# Side chains at a minibinder interface

The target is a bacterial carboxymuconolactone decarboxylase-like domain-containing protein, and the binder is a helical minibinder of 68 residues.

Target sequence: MSYDIDEEKMAAGAAIVEKLGLLSKANPSLGDDLRAHTLQALFGTIWTRDGLELQQRSLITLTTLIALNREHELVLHFRGARNLGIDRATIEEVILHVAHYAGWPVAITASGVLDTVWKEMDEEMTQ

Starting design: GPTDGMTPAEREKYERRERAAADLVRMIAKLQAESGGDEGDEAMIRLVKLVLDRKYADNAQAEREAAQ

Backbone model:
Amino acid sequence: MSYDIDEEKMAAGAAIVEKLGLLSKANPSLGDDLRAHTLQALFGTIWTRDGLELQQRSLITLTTLIALNREHELVLHFRGARNLGIDRATIEEVILHVAHYAGWPVAITASGVLDTVWKEMDEEMTQ
Amino acid sequence: GPTDGMTPAEREKYERRERAAADLVRMIAKLQAESGGDEGDEAMIRLVKLVLDRKYADNAQAEREAAQ
Repeated sequence: MSYDIDEEKMAAGAAIVEKLGLLSKANPSLGDDLRAHTLQALFGTIWTRDGLELQQRSLITLTTLIALNREHELVLHFRGARNLGIDRATIEEVILHVAHYAGWPVAITASGVLDTVWKEMDEEMTQ
Repeated sequence: GPTDGMTPAEREKYERRERAAADLVRMIAKLQAESGGDEGDEAMIRLVKLVLDRKYADNAQAEREAAQ
């Protein structure tokens, strides 16, 4: 691994990822450098800044992923939003809002992904 | 103890790094206990172990230098 490691940022990033319930959802295709950057820079440095609460950062992330039609990342971050305590009604408001700015097809896709994720997580809770 | 001779700022940094290492150890233990061999979990465990191995190597070198 060629990038500098900062164990404080690494631990902070891992803690954020754990709160999102995504620690066990790591992409096996990432090389060590990109994985380390994601933990340290994205989660350990950006997501830990006080300027926004975790839930606010989650909603911003969802909005961006919906508008860009990033279905795989949307699956992960719908789960993360639920794990942060954001309810489905709030996410549905985000989808409705984004439909009027980014177009209806991305919103319809996001609604389908949301429904699938919510059903999967409900099933996990009963097993 | 291991903080003997440190300034307050050095002690604070040392303690933060020890807490971070302990948190990473806890994370590995959780992943190892819950993993069924998932490649993503193994890749994450491997990365965190590299971070911890680097920290322990740094500590061992500092101890050798202090013992001169």

Every structure and binding outcome here comes from computation rather than measurement.

The binder lays two helices against the target. On helix 1, Arg16 and Arg17 form salt bridges with target Glu8 and Glu7, respectively, while Ala20, Leu24, Met27 and Leu31 follow the target surface from Glu7 to Leu23. On helix 2, Asp41 meets target Ser24, and Met44, Leu47, Val51 and Arg54 cover a patch that includes target Ile5, Met10 and Arg35. Each candidate makes substitutions in the running best, which is initially this design.

## 1. Leu31 to Glu and Ala43 to Thr

The predicted effect of Leu31 to Glu with Ala43 to Thr is to reduce binding sharply. Binder Leu31 rests on target Leu23, and binder Ala43 grazes target Arg35. The candidate cannot be placed reliably. A carboxylate beside leucine may be costly, but the two substitutions cannot be judged separately.

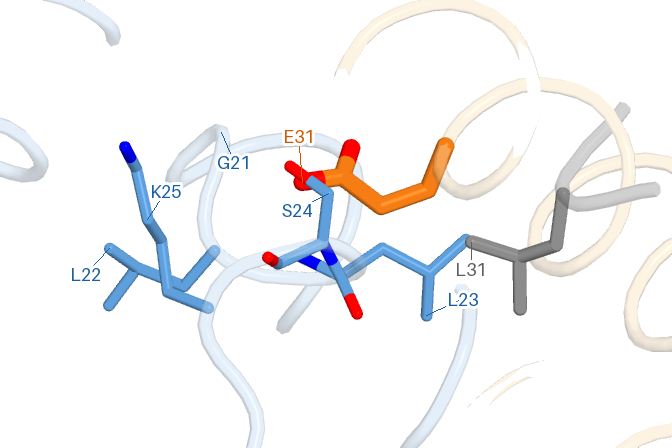
Leu31 to Glu, overlaid on the earlier pose near target Leu23 and Ser24, with the old side chain gray, the new one orange and target residues blue. Throughout, dashed lines are the polar contacts of just the one model drawn; the text counts only contacts that most of the models share.

## 2. Arg17 to Asn and Leu24 to Phe

According to the prediction, the candidate with Arg17 to Asn and Leu24 to Phe binds far worse than the running best. No dependable complex emerges. Asparagine lacks the charge that pairs with target Glu7, and phenylalanine may crowd target Met10 and Ala11, where leucine fits. Either could be responsible.

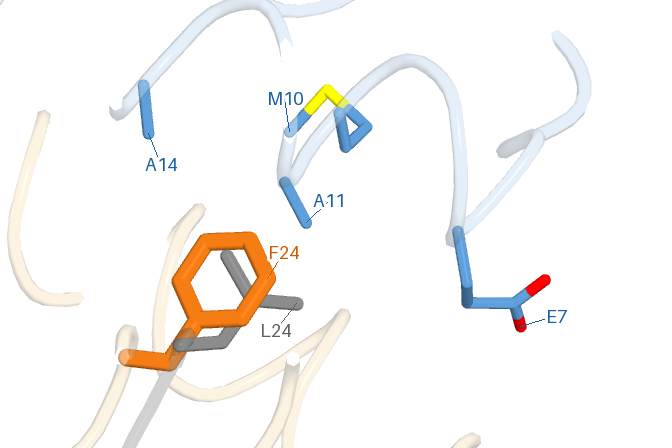
Leu24 to Phe, with target Glu7, Met10, Ala11 and Ala14.

## 3. Ala20 to Gln

If you change Ala20 to Gln, predicted binding goes up. Alanine lies against target Glu7 and Glu8, whereas the longer glutamine rests on target Ala11. Binder Arg26 gains a salt bridge to target Glu18, which binder Met27 now also touches, and binder Ala43 settles against target Arg35. Binder Arg17 and Leu24 give up some packing, so the benefit may come from a reseating of the interface. This candidate becomes the running best.

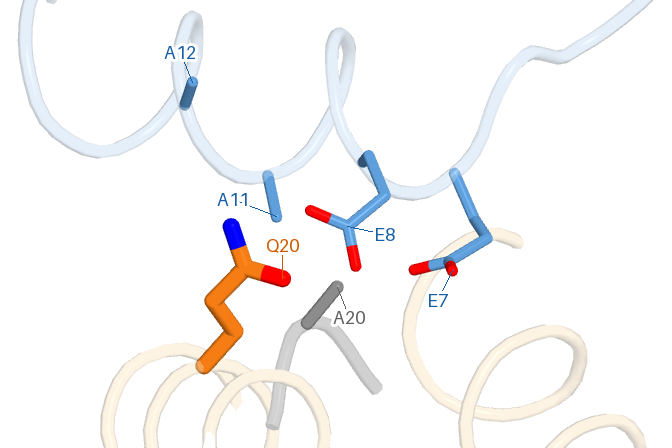
Ala20 to Gln, with target Glu7, Glu8, Ala11 and Ala12.

## 4. Lys55 to Asn and Asp58 to Arg

Upon changing Lys55 to Asn and Asp58 to Arg, the complex is predicted to form more readily. Previously, helix 2 offers target Glu7 both a salt bridge from Lys55 and a like charge from Asp58. Now Arg58 supplies the bridge, and Asn55 hardly reaches the glutamate. Binder Gln20 also gains a hydrogen bond to the backbone of target Glu8. Relief of repulsion is plausible, although neither substitution is tested alone. Both are carried forward.

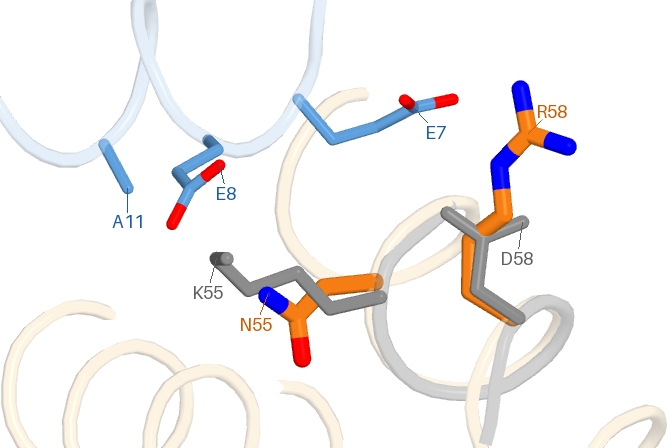
Lys55 to Asn and Asp58 to Arg, with target Glu7, Glu8 and Ala11.

## 5. Ala43 to Leu

Benchmarked against the running best, Ala43 to Leu ranks far lower for predicted binding. The alanine methyl on helix 2 sits against target Arg35. With leucine, no reliable arrangement is found, which suggests too little room for a larger side chain.

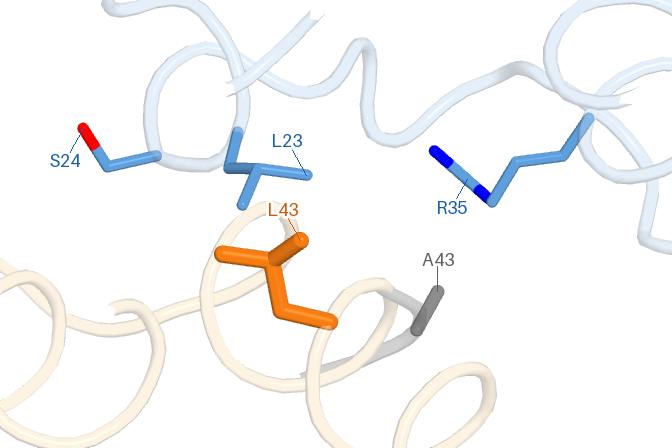
Ala43 to Leu, overlaid on the earlier pose, with target Leu23, Ser24 and Arg35.

## 6. Arg16 to Tyr

With Arg16 to Tyr, the modelled interaction suffers. Tyrosine lies against target Glu8 but cannot reproduce arginine's salt bridge. Although binder Leu47 picks up target Leu39, the added packing apparently does not repay the lost charge pair.

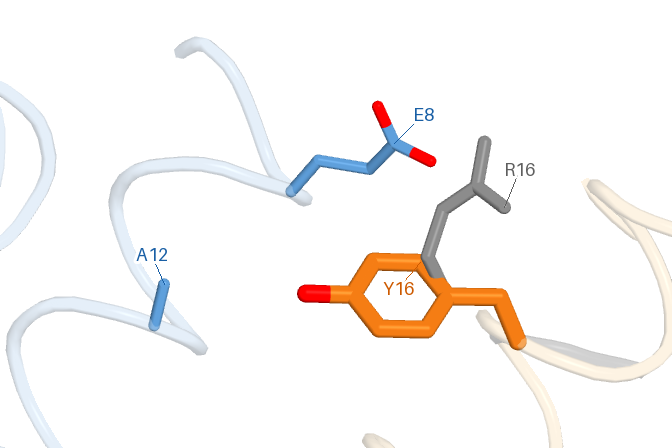
Arg16 to Tyr, with target Glu8 and Ala12.

## 7. Asp41 to Phe

What Asp41 to Phe does to predicted binding is reduce it greatly. The aspartate on helix 2 touches Ser24 in a target loop. A large hydrophobic ring probably suits this polar spot poorly, though the candidate's position is too uncertain to show new contacts.

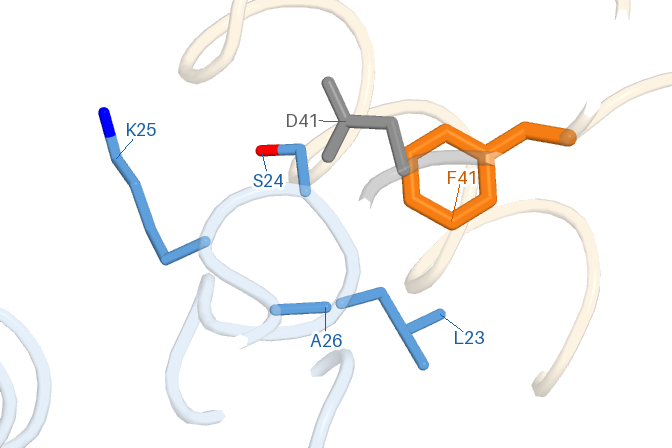
Asp41 to Phe, overlaid on the earlier pose, with target Leu23 through Ala26.

## 8. Glu39 to Trp

The prediction has Glu39 to Trp binding far worse than the running best. The glutamate on helix 2 only brushes target Pro28, yet the candidate finds no convincing placement. So slight a contact does not explain so large a loss.

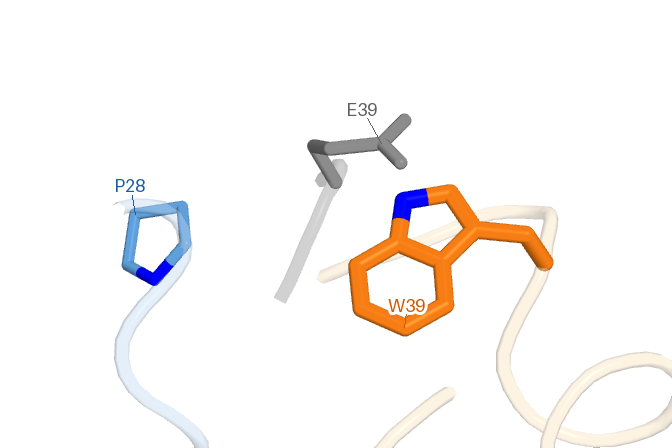
Glu39 to Trp, overlaid on the earlier pose, with target Pro28.

## 9. Leu24 to Gly

If you change Leu24 to Gly, expected binding goes down steeply. Leucine covers target Ala11, and without it the complex is poorly defined. Glycine removes that nonpolar surface and tends to destabilize helices, both of which may contribute.

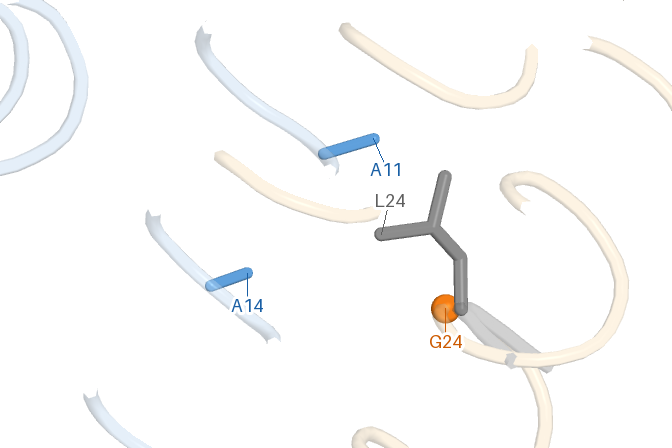
Leu24 to Gly, overlaid on the earlier pose, with target Ala11 and Ala14.

## 10. Arg54 to Tyr

Upon changing Arg54 to Tyr, the modelled complex forms much less readily. Arginine reaches from helix 2 across target Ile5 and Glu7, offering a flexible carbon chain and a positive charge near an acidic surface. A rigid, neutral ring may match this less well, but there is no trustworthy pose to inspect.

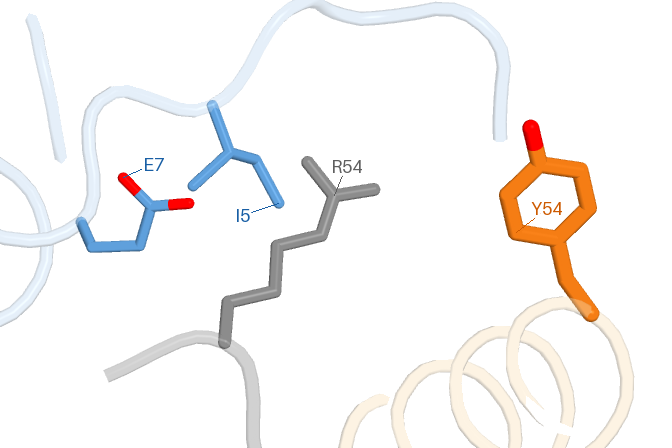
Arg54 to Tyr, overlaid on the earlier pose, with target Ile5 and Glu7.

## 11. Met44 to Leu and Asn55 to Gln

Set against the running best, Met44 to Leu with Asn55 to Gln ranks far lower for computed binding. Methionine touches target Leu23, Ala26 and Arg35, and the branched leucine loses Ala26. Binder Gln55 meets target Glu7, and binder Glu34 gains a hydrogen bond to target Ser24. Methionine's reach may matter, but these mixed changes neither explain the size of the drop nor single out one substitution.

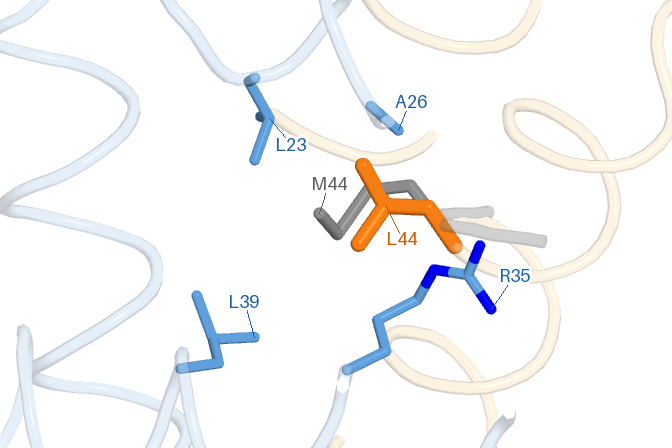
Met44 to Leu, with target Leu23, Ala26, Arg35 and Leu39.

## 12. Leu24 to Phe

With Leu24 to Phe alone, the predicted interaction suffers badly. Leucine's fit against target Ala11 gives way to an uncertain pose, perhaps because the ring holds the helices apart. This substitution could account for the loss in candidate 2, though that does not show Arg17 to Asn to be harmless.

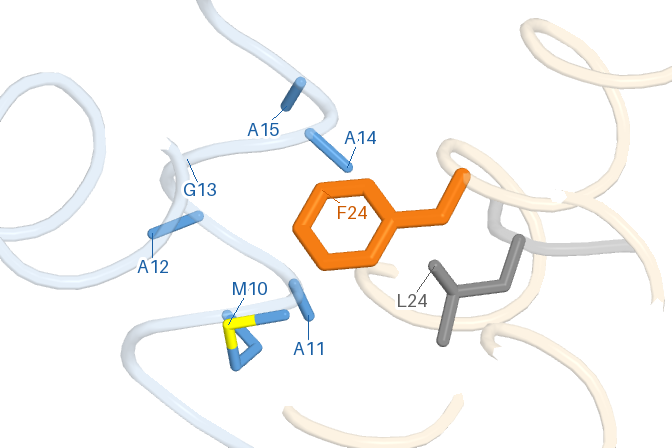
Leu24 to Phe, overlaid on the earlier pose, with target Met10 through Ala15.

## 13. Arg16 to Lys

Arg16 to Lys does essentially nothing to predicted binding. Lysine lies against target Glu8 and keeps the salt bridge. Binder Leu47 gains target Leu39 just as it does in the tyrosine candidate, so charge is the likely difference between the two. The running best retains arginine.

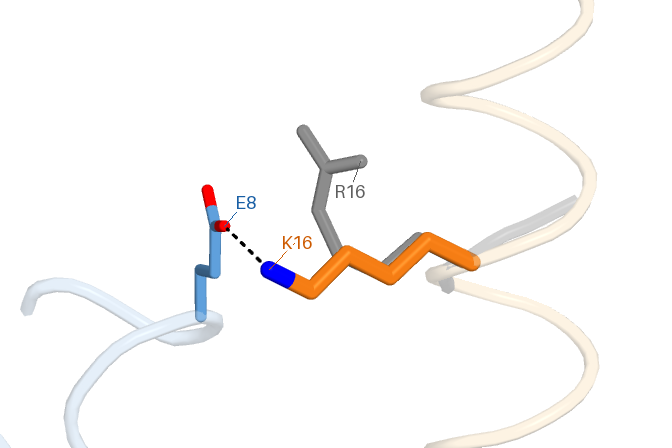
Arg16 to Lys, with target Glu8.

## 14. Leu24 to Arg

According to the prediction, Leu24 to Arg binds far worse than the running best. The candidate has no dependable placement, but arginine would bring a long, charged group to where leucine meets target Ala11. Taken with glycine and phenylalanine, this points to a need for a medium-sized nonpolar side chain.

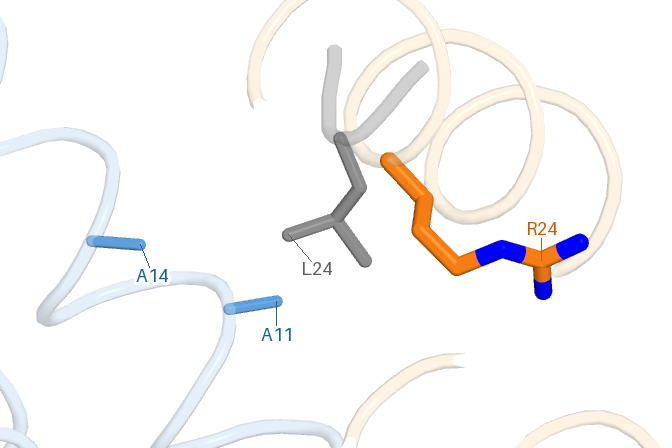
Leu24 to Arg, overlaid on the earlier pose, with target Ala11 and Ala14.

## 15. Arg26 to Tyr and Met44 to Phe

If you change Arg26 to Tyr and Met44 to Phe, computed binding falls sharply. Tyrosine cannot keep the salt bridge to target Glu18, and phenylalanine may fit less easily than methionine among target Leu23, Ala26 and Arg35. With paired substitutions and an unresolved complex, the cause remains open.

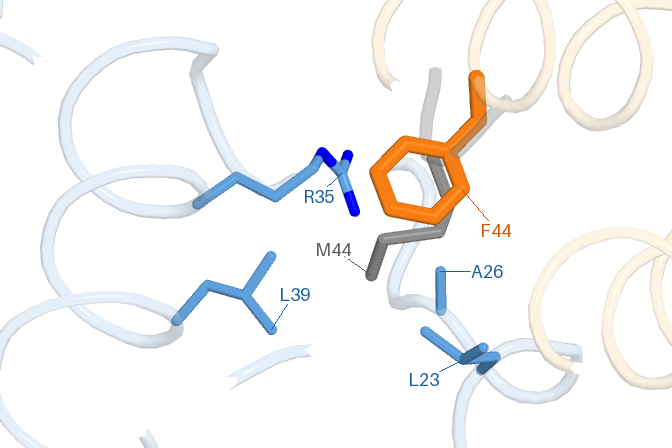
Met44 to Phe, overlaid on the earlier pose, with target Leu23, Ala26, Arg35 and Leu39.

## 16. Ala43 to Tyr

Upon changing Ala43 to Tyr, the complex is expected to form far less readily. Tyrosine keeps the contact with target Arg35, touches target Asp32 and hydrogen bonds to its backbone. However, binder Met44 loses target Ala26, and binder Leu47 loses target Arg35. As with leucine here, bulk seems to be the problem: a side chain can gain contacts at its neighbors' expense.

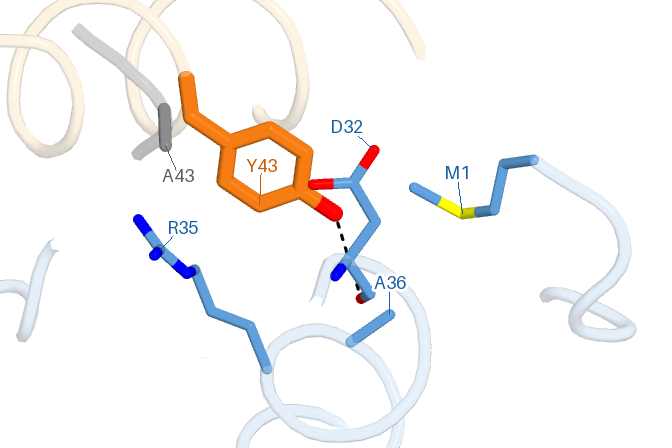
Ala43 to Tyr, with target Met1, Asp32, Arg35 and Ala36.

## 17. Met27 to His and Glu34 to Gln

Compared with the running best, Met27 to His with Glu34 to Gln ranks far lower for predicted binding. On helix 1, Met27 spans target Ala14, Ala15, Glu18 and Leu23, while binder Glu34 only skims target Ser24. Losing methionine's broad packing is a plausible cause, but it is not isolated, and the candidate's contacts cannot be read reliably.

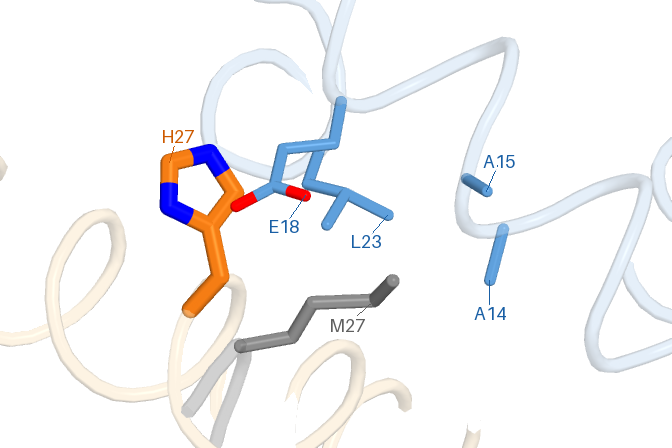
Met27 to His, overlaid on the earlier pose, with target Ala14, Ala15, Glu18 and Leu23.

## 18. Val48 to Leu

With Val48 to Leu, the modelled interaction benefits. Valine on helix 2 has no consistent contact with the target, whereas leucine just reaches target Ala14 and Leu39. Binder Asp38 and Asp41 now meet target Lys25, with Asp41 forming a salt bridge, while binder Met44 releases target Ala26 and Arg35. The gain may be indirect, with leucine's length and greater helix propensity adjusting how the helix sits. This candidate becomes the running best.

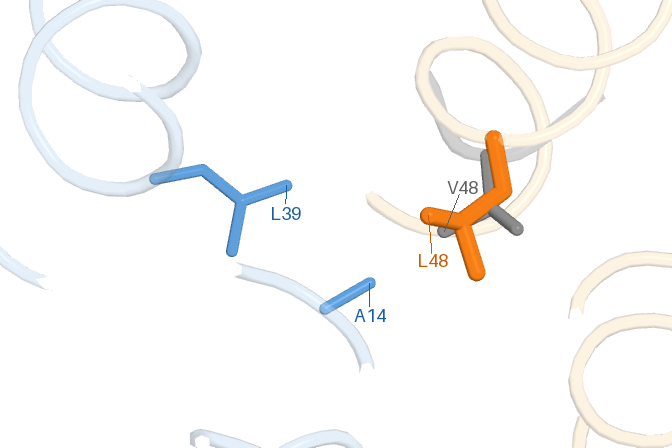
Val48 to Leu, with target Ala14 and Leu39.

## 19. Arg58 to Lys

Relative to the running best, Arg58 to Lys leaves predicted binding about the same. Lysine preserves the packing and salt bridge with target Glu7, suggesting that either positive side chain serves. Binder Arg54 adds a hydrogen bond to the backbone of target Ile5 without evident benefit. The running best keeps Arg58.

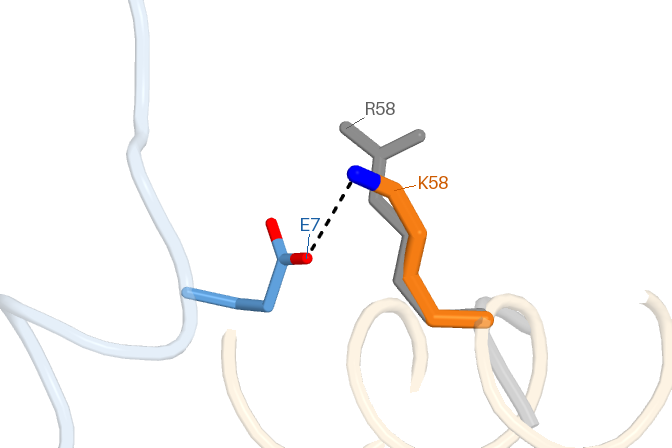
Arg58 to Lys, with target Glu7.

## What the target wants from a binder

The overall best is candidate 18, which carries Ala20 to Gln, Val48 to Leu, Lys55 to Asn and Asp58 to Arg. It is predicted to bind far better than the starting design, with a confidently modelled interface.

Final design: GPTDGMTPAEREKYERRERQAADLVRMIAKLQAESGGDEGDEAMIRLLKLVLDRNYARNAQAEREAAQ

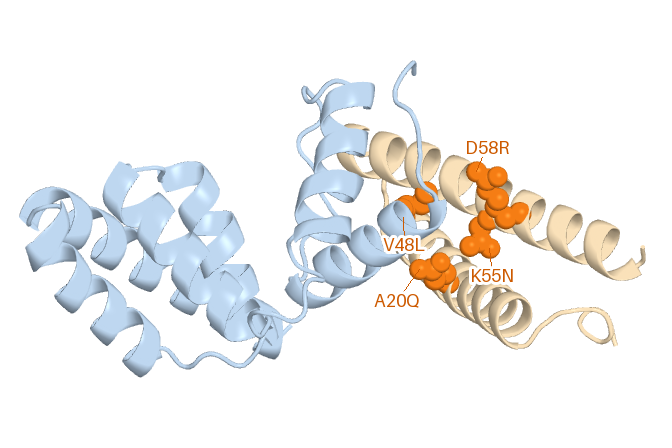
The final complex, with the target pale blue, the binder pale orange and side chains that differ from the start as orange spheres.

The predictions favor a closely fitted nonpolar center. Binder Leu24, Met27, Leu31 and Met44 cover target Ala11, Ala14, Ala15 and Leu23. Binder Leu47, Leu50 and Val51, which are never varied, cover the patch around target Ile5 and Met10. Size appears to matter throughout: among the residues tried, the binder does best with leucine at 24 and 48, alanine at 43, and glutamine at 20, where it can reach the target backbone.

Around this center, the predictions favor complementary charge. Arginine or lysine serves at binder positions 16 and 58, near target Glu8 and Glu7, although in the final model it is binder Arg17 that pairs with Glu8. Binder Arg26 pairs with target Glu18, binder Asp41 pairs with target Lys25, and binder Arg54 lies across target Ile5 and Glu7.

The changes they disfavor in the binder are added bulk at 43, glycine, phenylalanine or arginine at 24, and the aromatic replacements tried at 16, 39, 41 and 54.